Biochemist: The problem here is a basic surface. The target is a type II toxin-antitoxin mRNA interferase toxin of the RelE/StbE family, from a Patescibacteria bacterium. One of its helices carries a run of arginines and lysines beside strands with greasy side chains. A binder has to answer all that positive charge and still cover the oily ground next to it. The starting point is an antibody Fv, and residues are numbered straight along each chain as shown.

Target: MSYKLYLTRRVHKDLRSIPKDTKKHINKAISNLHGNPLPHNSKKIQNIDDYYRIRIRNYRIIYHFKKQIVTITIVKIQHRKDVYKNFP

Starting Fv, HC then LC: VH: DVQLVESGGGLVQPGGSRKLSCAASGFTFSKYDMHWVRQAPEKGLEWVAYISYDGDDKYYADTVKGRFTISRDNPKNTLFLQMTSLRSEDTAMYYCAREEFLDDPDISFLDVWGAGTTVTVSS VL: DIQLTQSPASLAVSLGQRVTISCRASESVRALHVNYLQWYQQKPGQPPKLLIYAASNLASGVPARFSGSGSGTDFSLNIHPVEEDDIAMYFCQQTLFDPLTFGGGTKLEIK

Predicted starting complex, target first:
């Protein structure tokens, strides 16, 4: 089963600041969600329904997945220590 | 006072070119993503173009892609829209707008708009 | 592209009445408990002015008689009581996905 994958405006902006080598690994992890929306390194986010995260190096990829709608939306990519990442 | 002032509008022939400017004051221009939005006479708002704070990312509406170029000169606090191959459908008031970003809630929106400059494409 | 459909296209009401303007999105504009839906006011001869961001938050300096509600795909702007100064066009806008899109607008007049 293949899921339809969406990226938000926020994610496009998040990717700009990520080093090229790390960005390649992140893009691969996102692409793999098409065929496996719950890989072994995915964890459900507490206190919010249908949201999950996967860690690639020092980054977390936050996404929405709901089987009934056959879609995955990548909503945020954040550095573990990015208190100031949201504004350059 | 935060202010955006557009200029460079006017009458232009079909197929012609025009460069719009937007002068920013009262804030650190180089920290903000910017947009152009247009409004045809007695019509709604149409987003036209986006440019990131540093000028590295640009995005265009399909209706203008390949004909319009957004740019910025951060040292001079100025946003630009270069328009070429103009059509009658491009006749509108053109606004520049500042994108504000909040962390709580985590959202962006267009918080400051200029007064606009009119482009009229007529033979 | 996310299509935003506003209704009604226009209306006329008496001073002091309640106005409700609807905005429906073709796809959900909600992510992580945030609704990426704004409302703008455009008075005659003026640029748009931000009224409400994230569906229900009043922008600075906006009177409390404006309020917003809704989630996901269905949103409303409420004005009560309507005053003379409220004669304007009203637009919704989404900022979750590119391209940014606006509703077609609602014209408010006073009888």
């Amino acid at each position: 089963m293949s899921y339809k994958l969406y990226l938000t405006r926020r994610v496009h902006k998040d990717l700009r600041s990520i080093p090229k080598d790390t960005k390649k690994h992140i893009n691969k992890a996102i692409s793999n969600l098409h065929g496996n929306p719950l890989p072994h390194n995915s964890k459900k986010i507490q206190n919010i329904d249908d949201y999950y995260r996967i860690r690639i190096r020092n980054y977390r990829i936050i996404y929405h997945f709901k089987k009934q709608i056959v879609t995955i939306t990548i909503v945020k990519i954040q550095h573990r220590k990015d208190v100031y990442k949201n504004f350059p | 006072d935060v202010q955006l002032v557009e200029s460079g509008g006017g009458l232009v022939q079909p197929g012609g070119s025009r460069k719009l400017s937007c002068a920013a004051s009262g804030f650190t221009f180089s920290k903000y993503d910017m947009h152009w939005v247009r409004q045809a006479p007695e019509k709604g708002l149409e987003w036209v173009a986006y440019i990131s704070y540093d000028g590295d990312d640009k995005y265009y509406a399909d209706t203008v892609k390949g004909r319009f170029t957004i740019s910025r000169d951060n040292p001079k606090n100025t946003l630009f829209l270069q328009m070429t191959s103009l059509r009658s459908e491009d006749t509108a008031m053109y606004y520049c707008a500042r994108e504000e970003f909040l962390d709580d809630p985590d959202i962006s929106f267009l918080d400051v708009w200029g007064a606009g400059t009119t482009v009229t494409v007529s033979s | 592209d996310i299509q935003l459909t506003q209704s009604p296209a226009s209306l006329a009401v008496s001073l002091g009445q309640r106005v409700t303007i609807s905005c429906r999105a073709s796809e959900s504009v909600r992510a992580l408990h945030v609704n990426y839906l704004q409302w703008y006011q455009q008075k005659p001869g003026q640029p748009p002015k931000l009224l409400i961001y994230a569906a229900s938050n009043l922008a600075s300096g906006v009177p409390a008689r404006f309020s917003g509600s809704g989630s996901g795909t269905d949103f409303s702007l409420n004005i009560h009581p309507v005053e003379e100064d409220d004669i304007a066009m009203y637009f919704c806008q989404q900022t979750l996905f590119d391209p940014l899109t606006f509703g077609g607008g609602t014209k408010l007049e006073i009888k």

Structural biologist: Everything we discuss, poses and shifts in binding alike, comes from computation, not from the bench. In the starting model, HC D33, E99 and D106 form salt bridges with basic target residues, while LC L32 and F97 cover greasier ground.

Biochemist: Take LC L32I with LC D98N. L32, in CDR-L1, packs on target I48, Y51 and V75, and its backbone H-bonds to Y51. D98, in CDR-L3, packs on target R9 and forms a salt bridge with it. Does the double mutant attach to the target better than before?

Structural biologist: Yes, it is predicted to attach better, and it becomes the baseline. I32 keeps the old contacts and adds target F87. N98 swaps the salt bridge for an H-bond to R9 and still packs there. HC D54 also gains a salt bridge with target R16. An amide can evidently serve at R9, but the two mutations can't be separated.

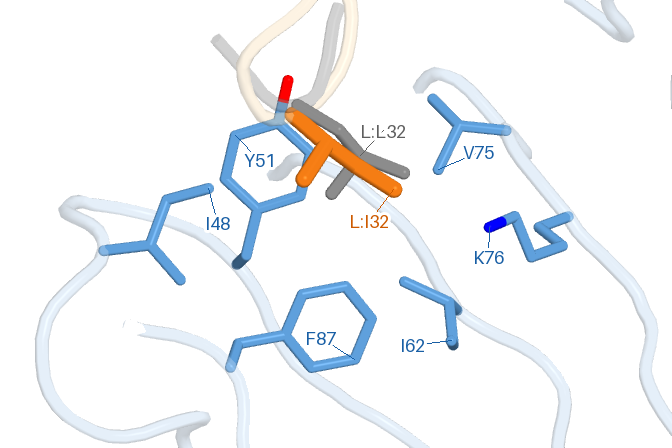
LC L32I in close-up, old side chain gray and new one orange, with target residues including I48, Y51, V75 and F87 in blue. Only one of the repeated predictions is pictured each time, with dashes for its possible hydrogen bonds; the text follows the consensus of the predictions, so the two can differ.

Biochemist: Next, HC F101Y with LC R30T. F101, in CDR-H3, only grazes target R10, and R30, in CDR-L1, only brushes Y51. Tell me plainly, help or harm?

Structural biologist: Harm, and a lot of it, by the prediction. The baseline stays. Y101 and T30 make the same glancing contacts as the residues they replace, so the contacts don't explain the drop.

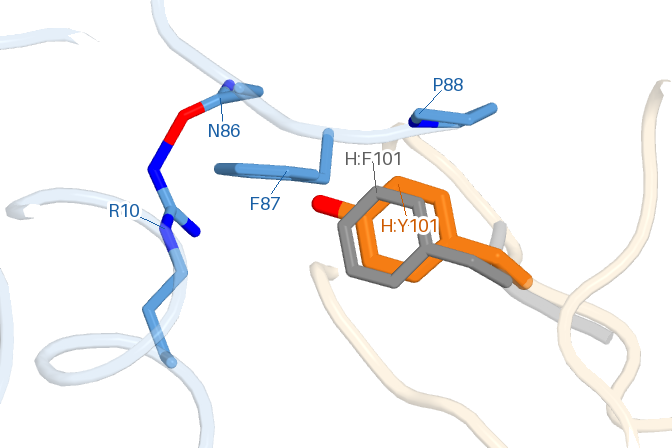
HC F101Y in close-up, with target R10, N86, F87 and P88.

Biochemist: HC P105E with LC I32L. P105, in CDR-H3, has no lasting contact with the target. I32 packs on target I48, Y51, V75 and F87, with its backbone H-bond to Y51. Could this pair boost the binder's avidity?

Structural biologist: Yes, it likely boosts binding, according to the model, and this mutant is the new baseline. L32 gives up F87 but keeps the rest. E105 itself touches nothing steadily, yet nearby HC contacts change: D33 now bridges to target R16, Y50 H-bonds to R16, and D103 bridges to R10, while D54 loses R16. An extra negative charge facing a basic surface may help at a distance, though that is an inference.

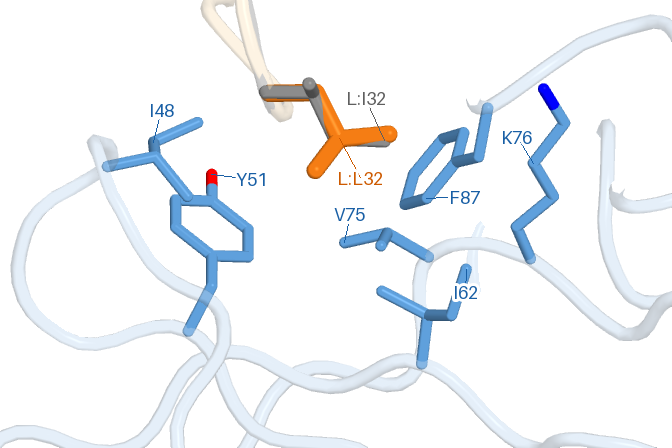
LC I32L in close-up, with target residues including I48, Y51, V75 and F87.

Biochemist: Now two in CDR-H2, HC Y50R and HC Y59E. Y50 H-bonds to target R16, and Y59 lightly touches H12. Would I have a better binder than now?

Structural biologist: No, a much worse one is predicted, so the baseline holds. The model finds no placement it trusts, which leaves no new contacts to read. R50 would put positive charge where target R16 already sits, so repulsion is a fair suspicion. E59 can't be cleared, though.

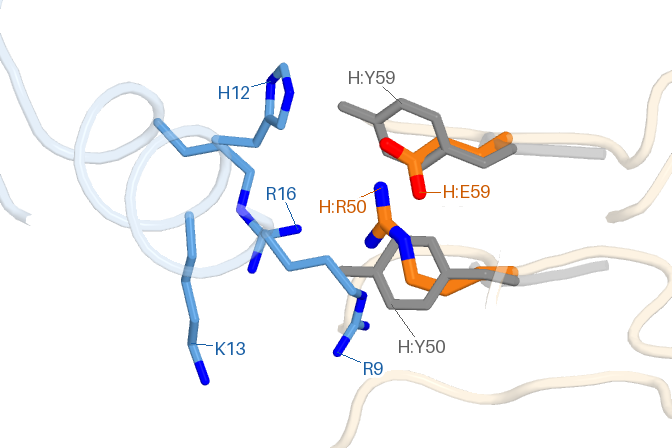
HC Y50R and HC Y59E in close-up, with target R9, H12, K13 and R16.

Biochemist: A triple: HC D103G, LC F97W and LC N98D. D103 bridges to target R10. F97, in CDR-L3, packs on target Y6, L7, T8 and T73. N98 H-bonds to R9 and packs on it. Does the set favour binding or disfavour it?

Structural biologist: Strongly disfavours it, by the prediction, and the baseline is unchanged. Again the pose can't be trusted. Glycine removes the charge that met R10, and tryptophan may be too bulky for the spot F97 fills. Nothing here says which matters more.

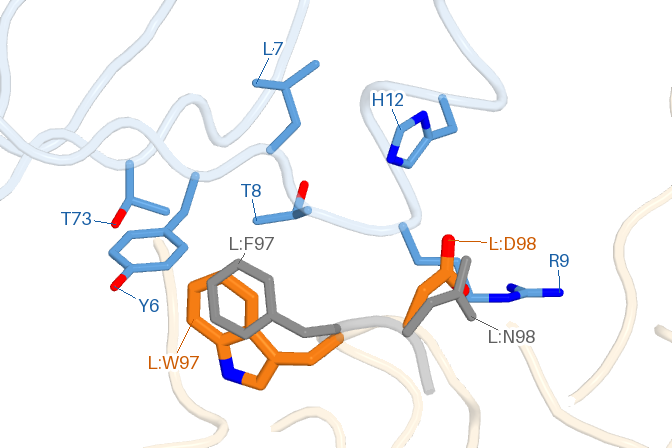
LC F97W and LC N98D in close-up, with target residues including Y6, L7, T8, R9 and T73.

Biochemist: HC D103E, HC S108D and LC F97L. D103 holds target R10, S108 H-bonds to R9, and F97 covers Y6, L7, T8 and T73. Is binding diminished in this variant?

Structural biologist: No, it is predicted to be undiminished, but not improved either, so the baseline remains. E103 loses the salt bridge and only skims K85 and N86. D108 gains salt bridges with R9 and K13. L97 keeps just Y6 and T8, and LC L32 picks up F87. The new charge pairs may offset the lost one.

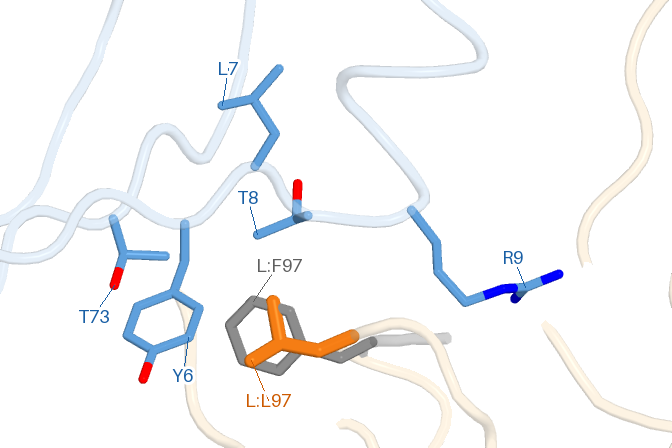
LC F97L in close-up, with target Y6, L7, T8, R9 and T73.

Biochemist: Keep HC D103E and LC F97L, but leave S108 alone and add LC T95S. T95, in CDR-L3, just grazes target R9. Does this mutant attach better than the baseline?

Structural biologist: No, about as before, the model says, and the baseline stays. E103 again loses R10 and skims N86, L97 again packs on Y6 and T8, and S95 grazes R9 much as T95 did. So the shared pair appears tolerable even without D108, and the smaller leucine seems an acceptable stand-in for phenylalanine.

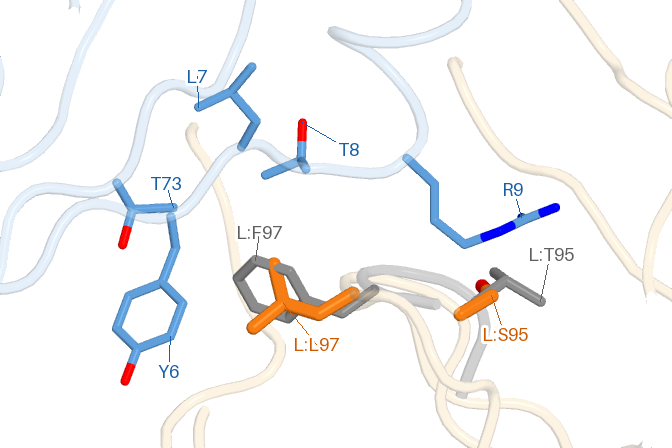
LC F97L and LC T95S in close-up, with target Y6, L7, T8, R9 and T73.

Biochemist: HC E99R with HC F101W, both in CDR-H3. E99 forms salt bridges with target R9 and K13, and in this baseline F101 packs on R10. Helps or harms?

Structural biologist: Harms, severely, by the prediction. The baseline stands. No reliable pose emerges. Replacing an acid that faces R9 and K13 with an arginine turns attraction into repulsion, the likeliest reason, although W101 came along too.

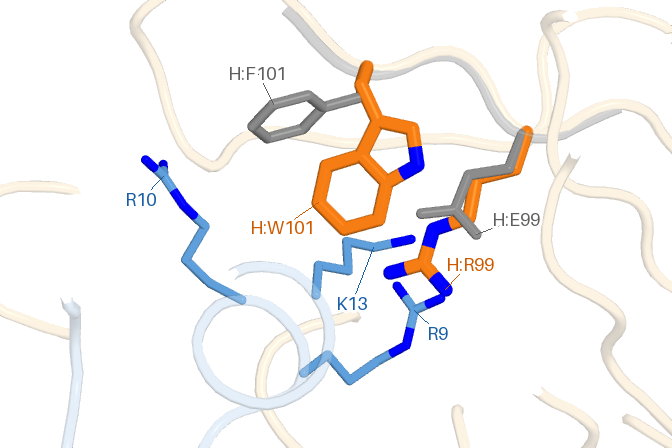
HC E99R and HC F101W laid onto the earlier design's pose, with target R9, R10 and K13.

Biochemist: HC S52W, LC H33M and LC T95E. S52, in CDR-H2, skims target R16. H33, in CDR-L1, packs on I48. T95 grazes R9. Could these boost avidity?

Structural biologist: No, they likely reduce binding, as modelled, and the baseline is kept. It looks good on paper: W52 packs on R16, E95 bridges to R9, and HC Y53, F101 and D106 gain packing on R16, K13 and R10. But M33 loses I48, Y50 loses its H-bond to R16, and D57 loses its salt bridge there. The bulky tryptophan may crowd out those polar contacts with R16.

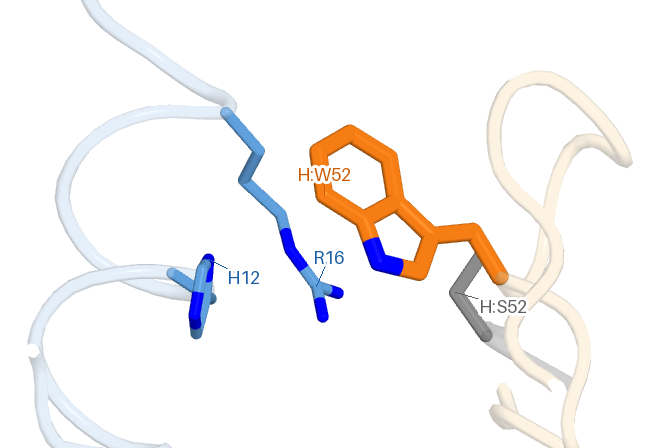
HC S52W in close-up, with target H12 and R16.

Biochemist: LC L96E with LC F97S. L96, in CDR-L3, packs on target T8 and shares a backbone-to-backbone H-bond with R9. F97 covers Y6, L7, T8 and T73. Would this be a better binder?

Structural biologist: No, a far worse one is predicted, and the baseline carries on. The binder settles in a different pose, where E96 bridges to target K23, packs on it and H-bonds to it through its backbone. S97 H-bonds to K23 as well. With two greasy side chains made polar, little may be left to hold this loop near T8.

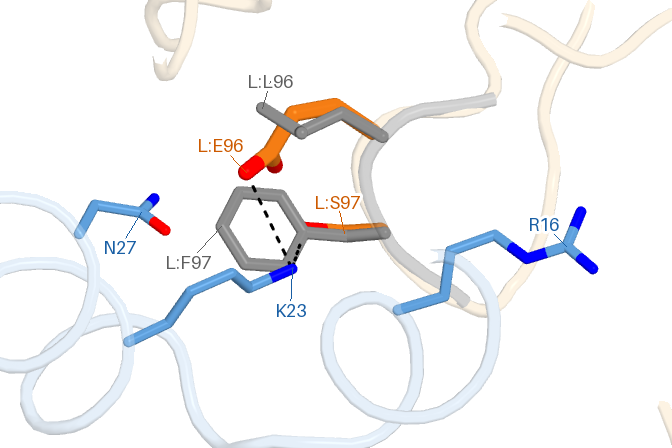
The old binder laid onto the new pose, showing LC L96E and LC F97S with target R16, K23 and N27.

Biochemist: HC S108D again, now with LC N98D. S108 H-bonds to target R9, and N98 H-bonds to R9 and packs on it. Does the pair favour binding?

Structural biologist: It disfavours it, by the prediction, so the baseline doesn't move. Yet both aspartates form salt bridges, D108 with R9 and K13, D98 with R9. Elsewhere HC D57 loses its bridge to R16, and LC F97 lets go of Y6. Two acids converging on R9 may be more than one arginine can repay.

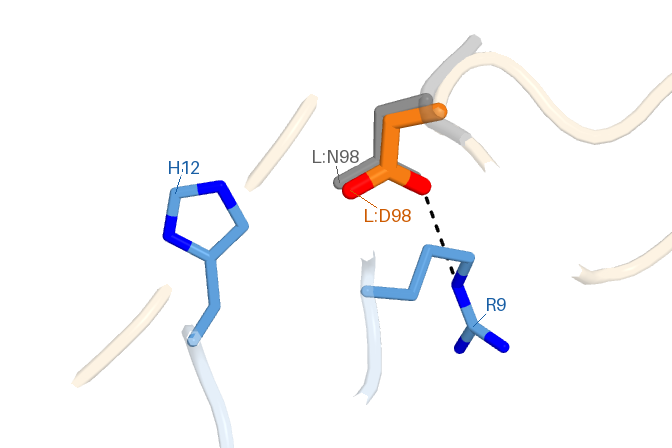
LC N98D in close-up, with target R9 and H12.

Biochemist: HC S108R with LC L100P. S108 has its H-bond to target R9, and L100, in CDR-L3, packs on R9. Is binding diminished?

Structural biologist: Yes, greatly, in the model's view. The baseline survives. There is no pose to rely on. An arginine beside R9 and K13 invites repulsion, but L100P could also be to blame.

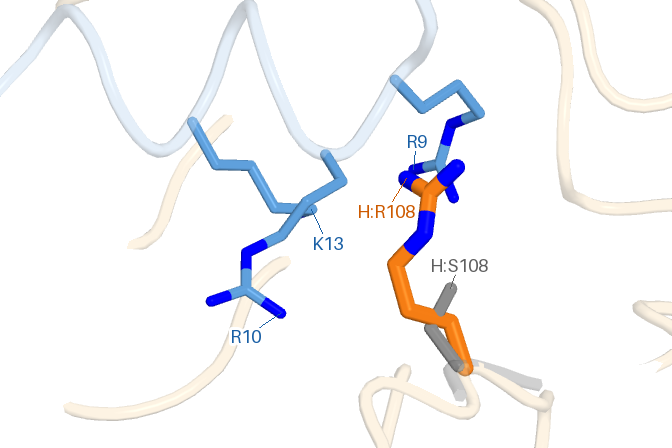
HC S108R laid onto the earlier design's pose, with target R9, R10 and K13.

Biochemist: HC I107A, LC R30K and LC F97L. I107, in CDR-H3, has no lasting target contact, R30 brushes Y51, and F97 covers Y6, L7, T8 and T73. Does this one attach better?

Structural biologist: Yes, better, by the prediction, and it becomes the baseline. A107 still touches nothing steadily, K30 still brushes Y51, and L97 now packs only on T8. HC F101 gains packing on K13. That is a thin explanation for the gain, and credit can't be assigned among the three.

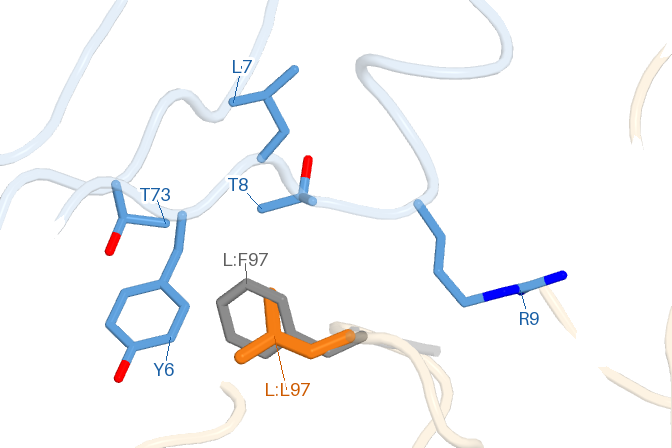
LC F97L in close-up, with target Y6, L7, T8, R9 and T73.

Biochemist: HC D106N with LC L97F, which restores the phenylalanine. D106, in CDR-H3, bridges to target R10 and K76, and L97 packs on T8. Help or harm?

Structural biologist: Great harm, the model predicts, and the baseline stays put. The pose shifts. N106 H-bonds to the backbone of target L7 and packs on that residue, while F97 lands on K20 and K23. D33 and Y50 lose R16, and F101 loses K13. Since phenylalanine served at 97 in earlier baselines, losing the charge at 106 is the likelier culprit, though not a proven one.

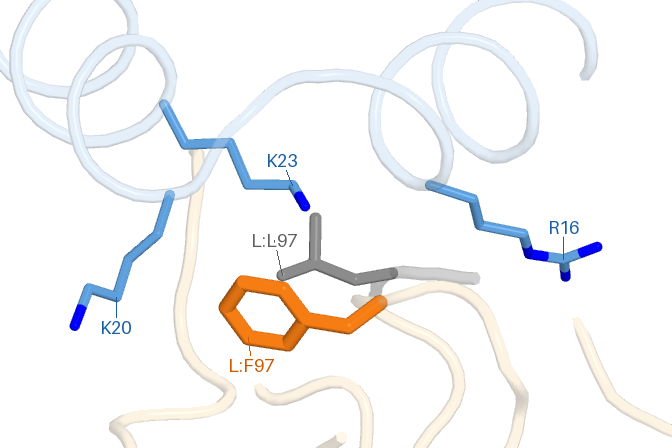
The old binder laid onto the new pose, showing LC L97F with target R16, K20 and K23.

Biochemist: HC H35K, HC Y50W and LC T95D. H35, in CDR-H1, grazes target R9, Y50 H-bonds to R16, and T95 skims R9. Could this raise avidity?

Structural biologist: No, it likely cuts binding sharply, by the prediction. The baseline holds, and no dependable pose appears. K35 would add positive charge near R9, which probably doesn't help, but any of the three could be at fault.

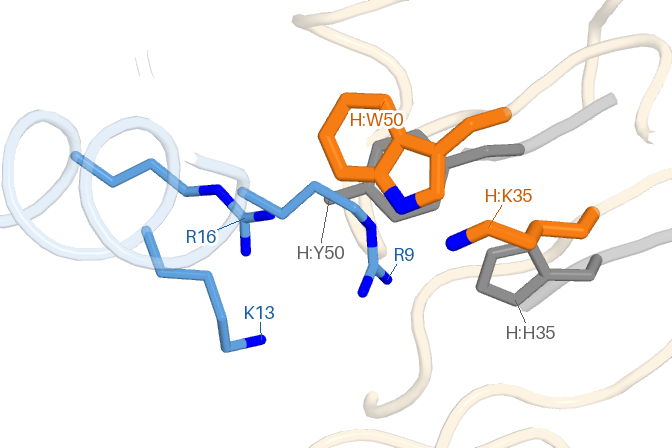
HC Y50W and HC H35K in close-up, with target R9, K13 and R16.

Biochemist: HC Y59S with HC F101S. In this baseline Y59 H-bonds to target H12, and F101 packs on R10 and K13. Would I gain a better binder?

Structural biologist: No, a worse one is predicted, so the baseline remains. Neither serine makes a lasting contact. D57 gains packing on R16, but D33 loses R16, D103 loses R10 and LC H33 loses I48. Serine is probably too small to replace either aromatic ring.

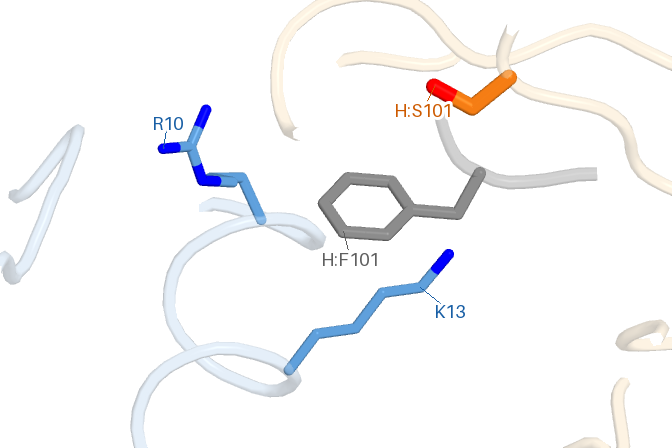
HC F101S in close-up, with target R10 and K13.

Biochemist: HC E99T with LC T95N. E99 bridges to target R9 and K13, and T95 grazes R9. Does this favour binding or not?

Structural biologist: It disfavours it heavily, by the prediction, and the baseline is kept. The pose is again unreliable. Threonine has no charge to offer R9 and K13, the simplest explanation, with T95N as a possible accomplice.

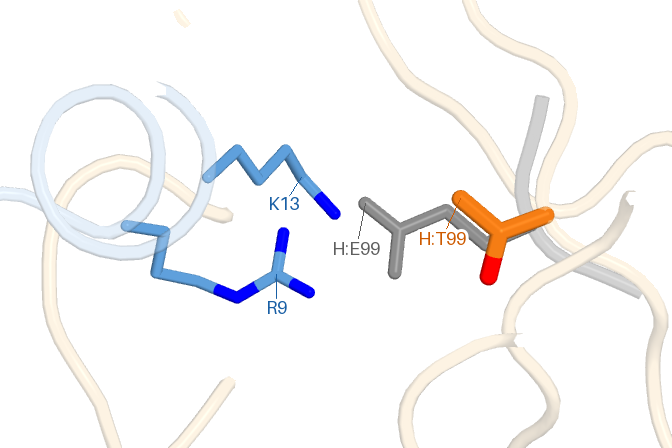
HC E99T laid onto the earlier design's pose, with target R9 and K13.

Biochemist: So which design is the overall best?

Structural biologist: The one with HC P105E and I107A, and LC R30K, F97L and D98N. LC 32 is back to its original leucine. It is predicted to bind far better than the start.

Final Fv, HC then LC: VH: DVQLVESGGGLVQPGGSRKLSCAASGFTFSKYDMHWVRQAPEKGLEWVAYISYDGDDKYYADTVKGRFTISRDNPKNTLFLQMTSLRSEDTAMYYCAREEFLDDEDASFLDVWGAGTTVTVSS VL: DIQLTQSPASLAVSLGQRVTISCRASESVKALHVNYLQWYQQKPGQPPKLLIYAASNLASGVPARFSGSGSGTDFSLNIHPVEEDDIAMYFCQQTLLNPLTFGGGTKLEIK

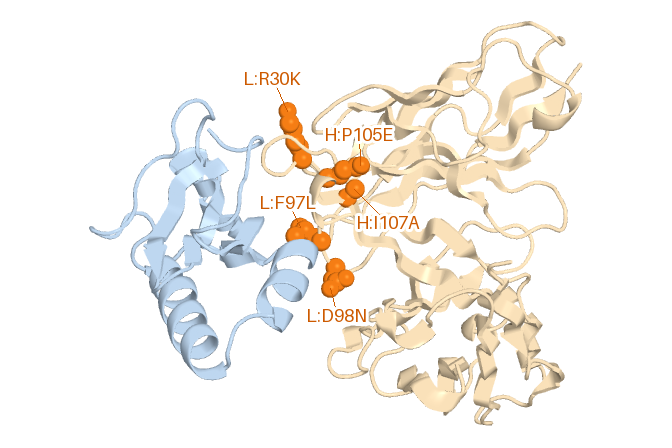
The whole final complex, target pale blue and binder pale orange, with the side chains that differ from the start as orange spheres.

Biochemist: What does this target want from a binder?

Structural biologist: The predictions favor acids in the heavy chain, facing the basic helix. E99 meets R9 and K13, and both replacements there, arginine and threonine, came with steep losses. D106 meets R10 and K76, and its one neutral replacement fared badly too. D33 and D57 reach R16 but were never mutated. D103 is more forgiving: glutamate was tolerated, while glycine appeared only in a failing triple.

Biochemist: And the aromatics?

Structural biologist: Keep Y50, which H-bonds to R16; arginine and tryptophan both sat in poor mutants. Keep F101 as well, since tyrosine, tryptophan and serine all came with losses, though always in company. Y59 looks useful against H12, with the same doubt.

Biochemist: The light chain?

Structural biologist: It supplies the greasy side. Position 32 wants leucine or isoleucine against I48, Y51 and V75. L96 should stay oily, and 97 suits leucine or phenylalanine; serine and tryptophan appeared only in failures. At 98, asparagine is favored over aspartate, despite the salt bridge aspartate can form with R9, but that was never tested alone.

Biochemist: What should I avoid?

Structural biologist: New positive charge facing R9, K13 or R16. Be wary, too, of piling more acid around R9: aspartate at HC 108 was tolerated once, but acids at LC 95 came only with losses. A new salt bridge in the model is no promise of better predicted binding.